# Editing a minibinder against a Flavobacterium helix-turn-helix protein

The target, a helix-turn-helix protein from Flavobacterium sp. 270 (possibly one domain of it): MIIEHAKIMNITVGNKLKEIRKSQKWSQEDVANYLQISQSLYAQIERGESMYWIDNLESICDVFKILPQQLIRNSVERNIFEKSINLEKIKTYEKTIAEQEIKIAELKKVIKKLKKSA

The starting minibinder, 93 residues long: SALLRRYKRGYARVARAIKRIRGNRRALRSLLKQALALDPDDPEVKATLKEIRFLMRQAKGIFNYLMIVALKGLVLIDDTEEEDRRRANGGPN

Here is the predicted structure of the unmutated complex.
Amino acid sequence: MIIEHAKIMNITVGNKLKEIRKSQKWSQEDVANYLQISQSLYAQIERGESMYWIDNLESICDVFKILPQQLIRNSVERNIFEKSINLEKIKTYEKTIAEQEIKIAELKKVIKKLKKSA
Amino acid sequence: SALLRRYKRGYARVARAIKRIRGNRRALRSLLKQALALDPDDPEVKATLKEIRFLMRQAKGIFNYLMIVALKGLVLIDDTEEEDRRRANGGPN
Repeated sequence: MIIEHAKIMNITVGNKLKEIRKSQKWSQEDVANYLQISQSLYAQIERGESMYWIDNLESICDVFKILPQQLIRNSVERNIFEKSINLEKIKTYEKTIAEQEIKIAELKKVIKKLKKSA
Repeated sequence: SALLRRYKRGYARVARAIKRIRGNRRALRSLLKQALALDPDDPEVKATLKEIRFLMRQAKGIFNYLMIVALKGLVLIDDTEEEDRRRANGGPN
């Protein structure tokens, strides 16, 4: 399931970051400071409890001196059926992205009107 | 190889979608900030905030999914490139 794969991915990334951190003899606070996030949030990432690492992928990779795909290498499997499902969902999301672009343009107009009425 | 080209094409498609959803996320964050500066008791402002927050939740889910797909794609590309290199250098299998 796609949701289950996301949870596995968070755990895989968290474990990888913990391994590198410990090998460099860094504390969680050290890494949190380098990433400019709270120690609590970084600890959540290491425990696989947060997807925040996705938003901060470039910073994490820069601090840890690792390529993004190396964070998840051990959890990736080749699966033709899974790729077929992913493609259909990608098509659905592309449509939703386009619909959002339209709604955003409409919201810009609504907010412009509301600012004038204030 | 044909497989490598297929994986790279799929990755490029996902990367383009990621760029678009990042743009939507930025625009929605800006609209949220602007809407929060308006009269919180205005029913139209309340409705606008609700719509923005819904779109933000939707965009976050899409972004997270597409990023994971892209990362998986990069692993597959790396592995396929290594396999192709090994075959060109004497076929380990």

The site has two main parts. A long helical stretch of the target, from K89 to K115, lies against binder helices 1 and 2. Further along, helix 2 crosses a patch around target I54 and D55 and runs on toward target R73 and R78.

All structures and effects on binding described here come from computation, not experiment. Each trial is compared with the template, the best design so far, and its edits are carried forward only if they improve on it.

## The long target helix and the I54 patch

Trial 1, Q34S/V45Y, is predicted to be severely damaging. In the template, binder Q34 lies against target I111 and hydrogen-bonds to K115, while binder V45 meets target L114. The variant cannot be placed reliably. Tyrosine may be too bulky here, or serine too short, but the two effects cannot be separated.

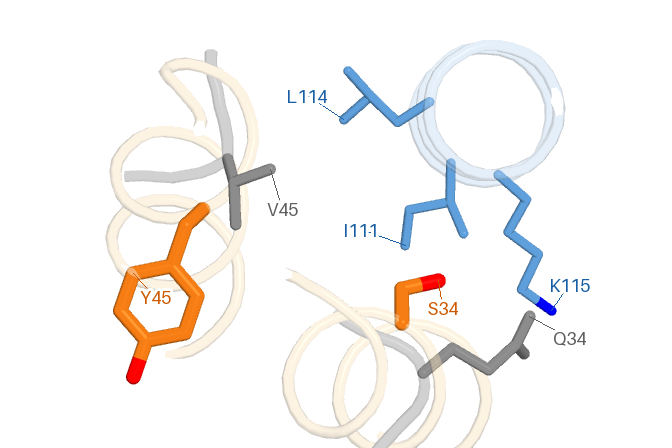
Q34S/V45Y laid onto the template's pose, with old side chains gray, new ones orange, and target I111, L114 and K115 blue. Only one of the repeated predictions is pictured each time, with dashes for its possible hydrogen bonds; some don't hold up in repeat predictions, and the text doesn't count them.

In trial 2, N64R/L74M leaves predicted affinity about the same. Arginine keeps the asparagine's contacts with target M51 and I54 and adds a salt bridge to D55, while methionine takes over against target Q69. Binder F63 loses its contact with target I54, which may offset the new charge pair.

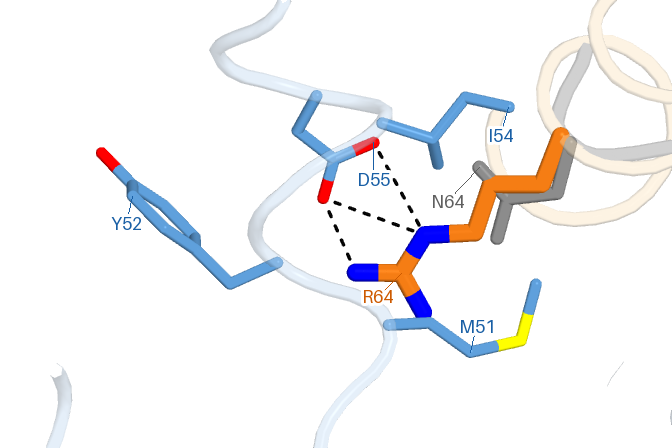
N64R beside target M51, I54 and D55.

Trial 3, V14L/I62A, is predicted to be tolerated. Leucine reaches target I85 as well as I90. Alanine keeps only target Y93, where isoleucine also covers T96 and I97, so packing gained at one position may balance packing lost at the other.

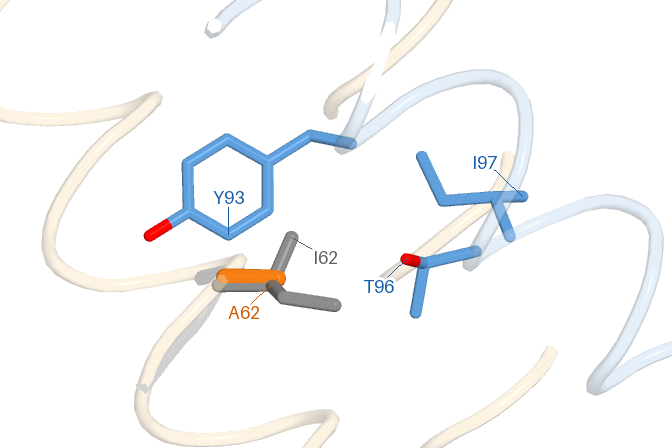
I62A with target Y93, T96 and I97.

With Q34L/E44D, trial 4 is predicted to bind about as well as the template. Leucine cannot make the glutamine's hydrogen bond and only grazes target I111 and K115. Aspartate stays against target L114. The hydrogen bond therefore looks dispensable, which casts suspicion on V45Y in trial 1.

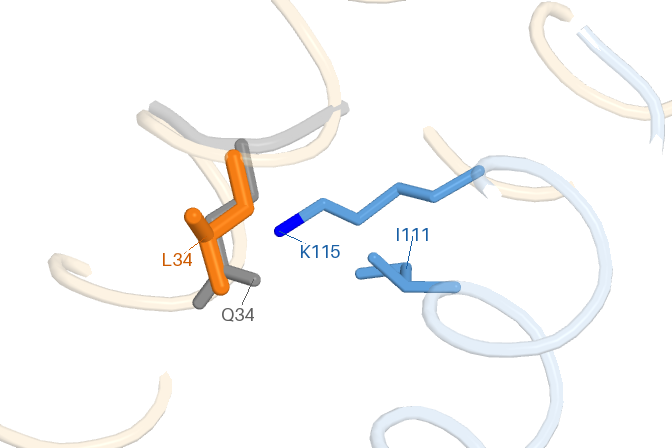
Q34L near target I111 and K115.

Trial 5 makes D42I/L71Y, and the modelled interface holds steady. Binder loop position 42 loses a faint contact with target L114. Tyrosine stays among target W53, L57 and I72, trading P68 for I54 and hydrogen-bonding to the latter's backbone. This hydrophobic site apparently has room for a ring.

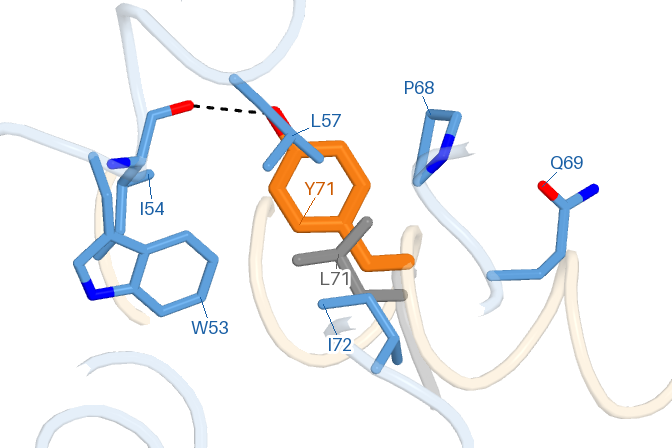
L71Y among target W53, I54, L57, P68 and I72.

In trial 6, A17I/I52V is predicted to be neutral. Isoleucine rests on target E94, which alanine hardly reaches, and the smaller valine still meets target L107. Binder R13 stops packing against target E94, so one contact may simply replace another.

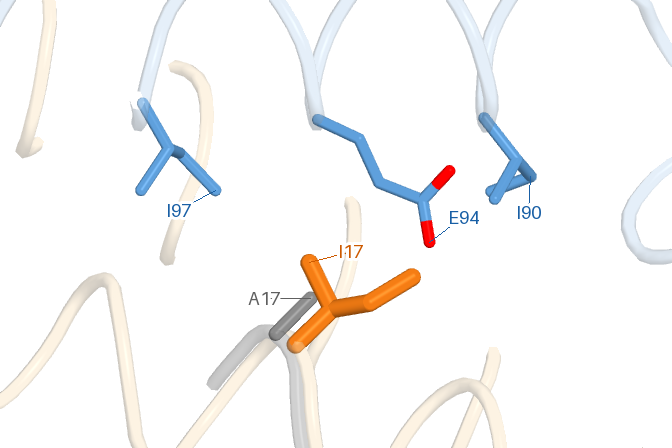
A17I beside target I90, E94 and I97.

## Around target D55 and the middle of the long helix

Trial 7, F63I/E83D, makes little difference to predicted affinity. Isoleucine gives up the phenylalanine's contact with target I54, and the shorter aspartate loses the salt bridge to target R78. Neither interaction seems essential.

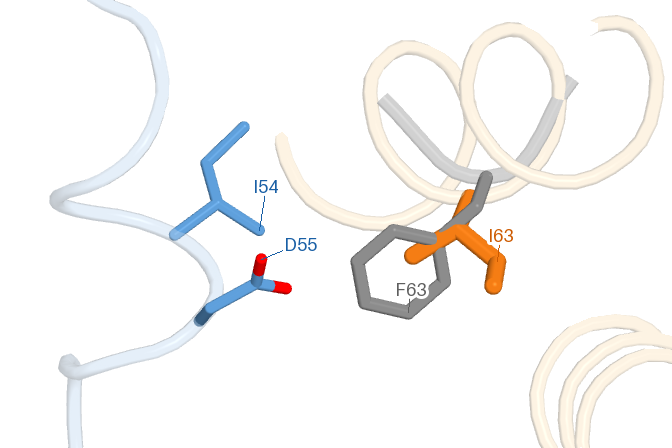
F63I near target I54 and D55.

Trial 8 brings F63H/N64H, which is predicted to be tolerated. Binder H63 leaves target I54 and only brushes D55. Binder H64 keeps target M51 and I54 and adds packing and a hydrogen bond with D55. As in trial 2, reaching this aspartate brings no net gain.

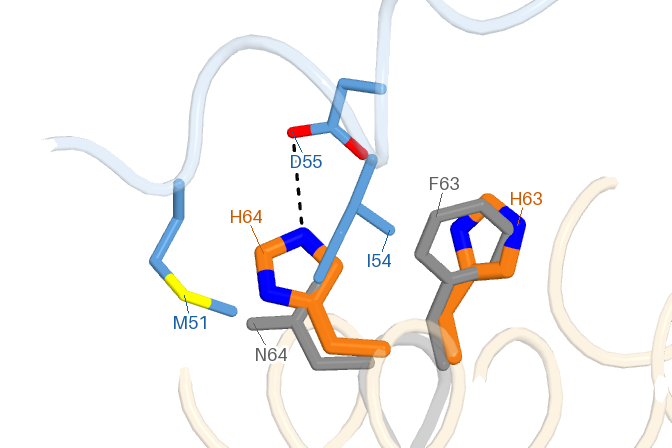
F63H/N64H with target M51, I54 and D55.

After V14L/L55F in trial 9, predicted binding is essentially unchanged. Leucine at 14 meets target I90, as valine does. Phenylalanine keeps target K103 but loses both the packing and the backbone hydrogen bond with Q100, so the larger side chain gains no new partner.

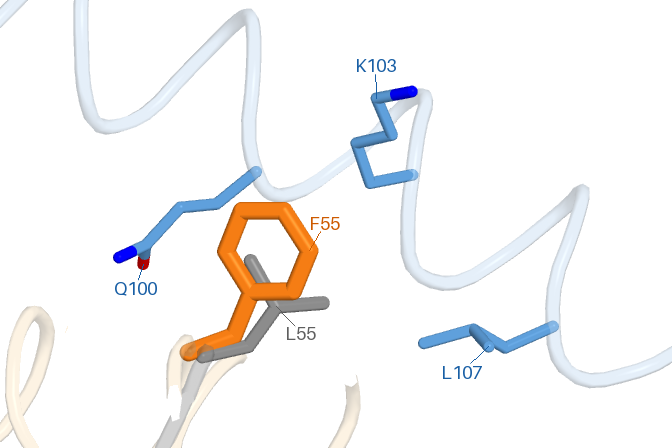
L55F beside target Q100, K103 and L107.

Trial 10, K8Q/N64Y, is predicted to improve binding and becomes the template. Binder position 8 has no lasting target contact before or after. Tyrosine keeps target M51 and I54, and adds packing and a hydrogen bond with D55. It is the likelier contributor, but arginine and histidine also reach target D55 without benefit. Any advantage probably lies in how the large ring and its hydroxyl fit this partly hydrophobic, partly acidic patch.

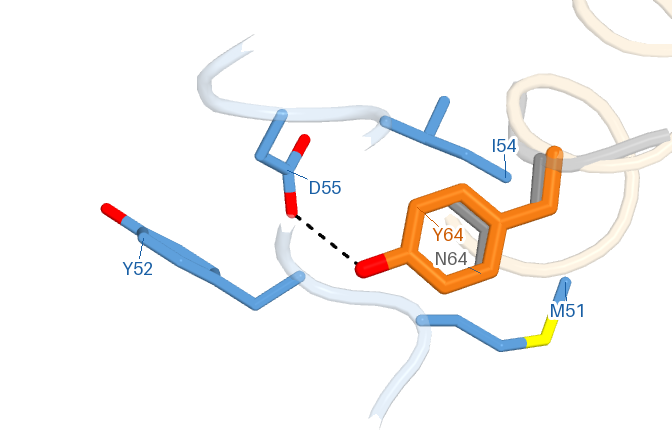
N64Y beside target M51, I54 and D55.

In trial 11, R25Q/E51V is predicted to be neutral. Glutamine loses the arginine's salt bridge to target D55, while valine replaces glutamate against target L107. Either that bridge matters little, or a more hydrophobic neighbour for the leucine compensates.

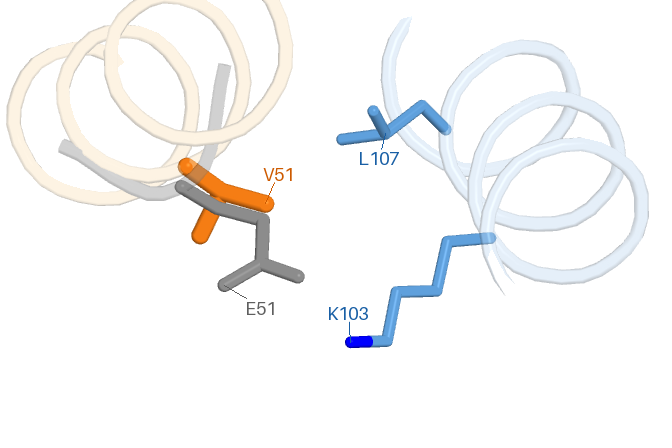
E51V with target K103 and L107.

Trial 12 makes F63K/M67P, and the modelled interface deteriorates. Lysine trades packing against target I54 for a salt bridge to D55, while binder R25 loses its own bridge to that residue. Proline still touches target I54, as methionine does, but lacks the backbone hydrogen-bond donor a helix needs. Distortion of helix 2 is a plausible cause.

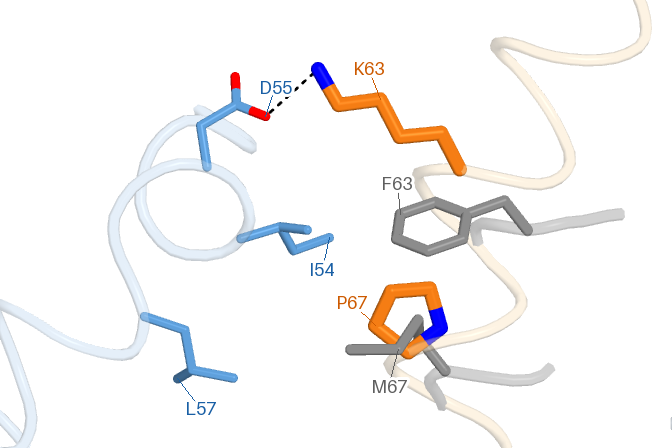
F63K/M67P near target I54, D55 and L57.

With R20Y/F63D in trial 13, predicted affinity is lower. Tyrosine largely loses the arginine's packing against target I97 and cannot form its salt bridge to E101. Aspartate leaves target I54 and puts a negative charge beside D55. Since isoleucine and histidine are tolerated at binder position 63, repulsion seems a better explanation there than loss of the phenyl ring.

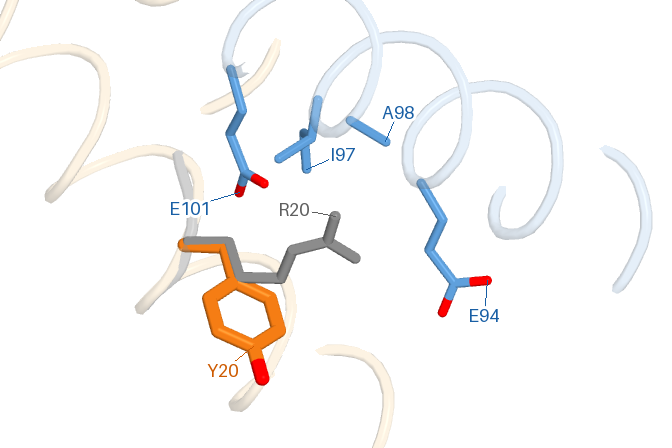
R20Y beside target I97 and E101.

Trial 14, D42S/Y64N, is predicted to bind far worse. In the template, binder D42 only skims target L114, whereas binder Y64 engages target M51, I54 and D55. Removing the tyrosine is the likelier cause. However, the variant has no dependable pose, and the starting design also has asparagine here, so the size of the drop is unexplained.

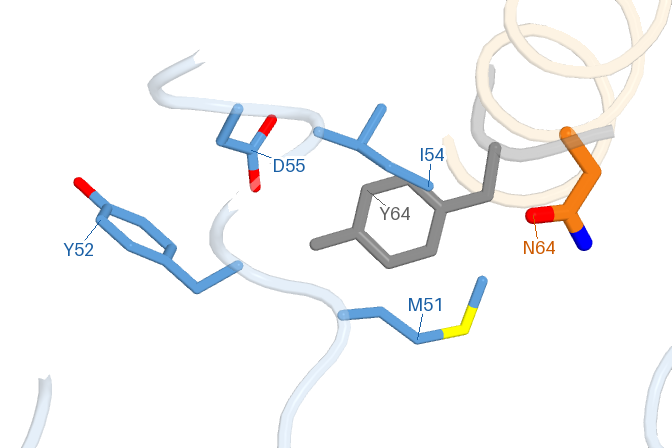
Y64N laid onto the template's pose, with target M51, I54 and D55.

## The far end of helix 2 and target Q69 to I85

Trial 15, D42S/K72A, is predicted to be advantageous, and both edits enter the template. Serine drops the faint contact with target L114. Lysine at 72 grazes target H5, M9, I72 and V76; alanine lightly touches target V76, E77, I80 and F81. Elsewhere, binder R6 gains a hydrogen bond to target N86, and binder Y7 engages target F81 and E82. Removing a long, charged side chain may let the surfaces settle together. The presence of D42S here also points toward Y64N as the problem in trial 14.

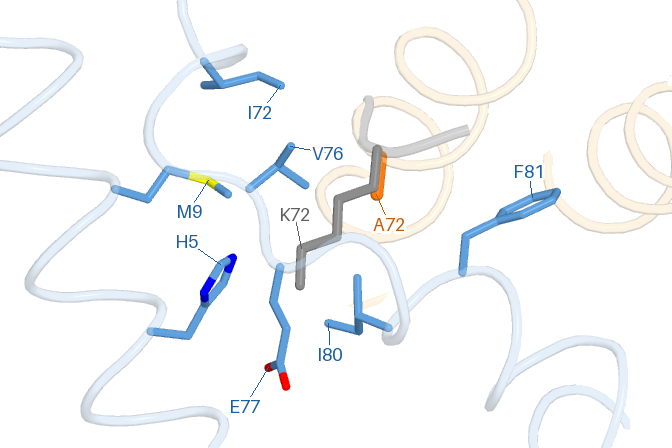
K72A among target M9, V76, E77, I80 and F81.

In trial 16, A70L/D78E leaves predicted affinity level. Neither residue at binder position 70 makes sustained contact with the target. Glutamate preserves the aspartate's hydrogen bond to target Q69 and salt bridge to R73, adding some packing against Q69, so either acid seems to serve.

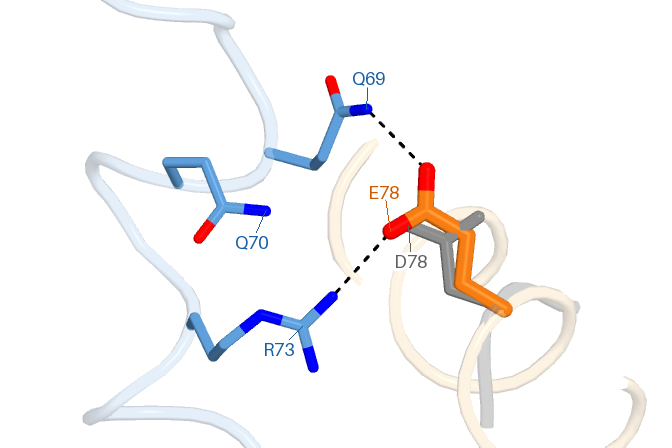
D78E with target Q69 and R73.

Trial 17 makes R20K/G73L; the modelled interface improves, and both edits are kept. Lysine barely reaches target I97 and loses the arginine's salt bridge to E101. Leucine rests against target I85, where glycine only skirts F81. Nearby, binder A72 and V75 gain packing against target F81 and I72 respectively, and binder T80 hydrogen-bonds to target R78, though binder Y7 and Y11 leave target F81. Added hydrophobic contact along helix 2 plausibly outweighs the losses on helix 1.

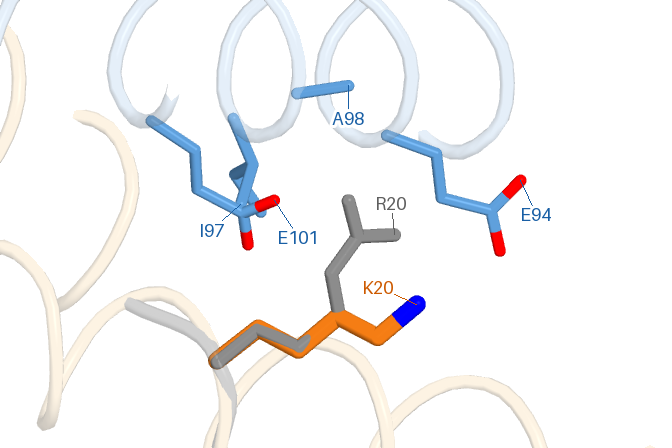
R20K beside target I97 and E101.

## The whole interface

The best design carries K8Q/R20K/D42S/N64Y/K72A/G73L and is predicted to bind far better than the starting one.

Its sequence: SALLRRYQRGYARVARAIKKIRGNRRALRSLLKQALALDPDSPEVKATLKEIRFLMRQAKGIFYYLMIVALALLVLIDDTEEEDRRRANGGPN

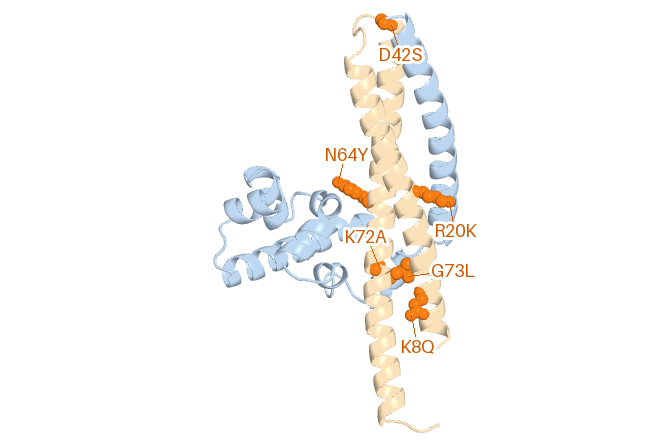
The final complex, with the target pale blue, the binder pale orange and side chains that differ from the start as orange spheres.

Along the long target helix, the models place hydrophobic binder residues I21, L28, L31, L38, I52 and I62 against the stripe from target Y93 to L114. Binder M67, I68 and L71 cover the region around target I54, and binder D78 and D79 pair with target R73. Many of these positions are never edited, so their importance is inferred from contacts alone.

The predictions favor tyrosine at binder position 64, a small side chain at 72 and a hydrophobic one such as leucine at 73, although each arrives with a second edit. They accept leucine or tyrosine at 71 and either acid at 78, and appear to depend little on any single salt bridge tested. With the same caution about paired edits, they argue against a bulky ring at 45, a negative charge at 63 beside target D55, proline at 67 within helix 2, and giving up the tyrosine at 64.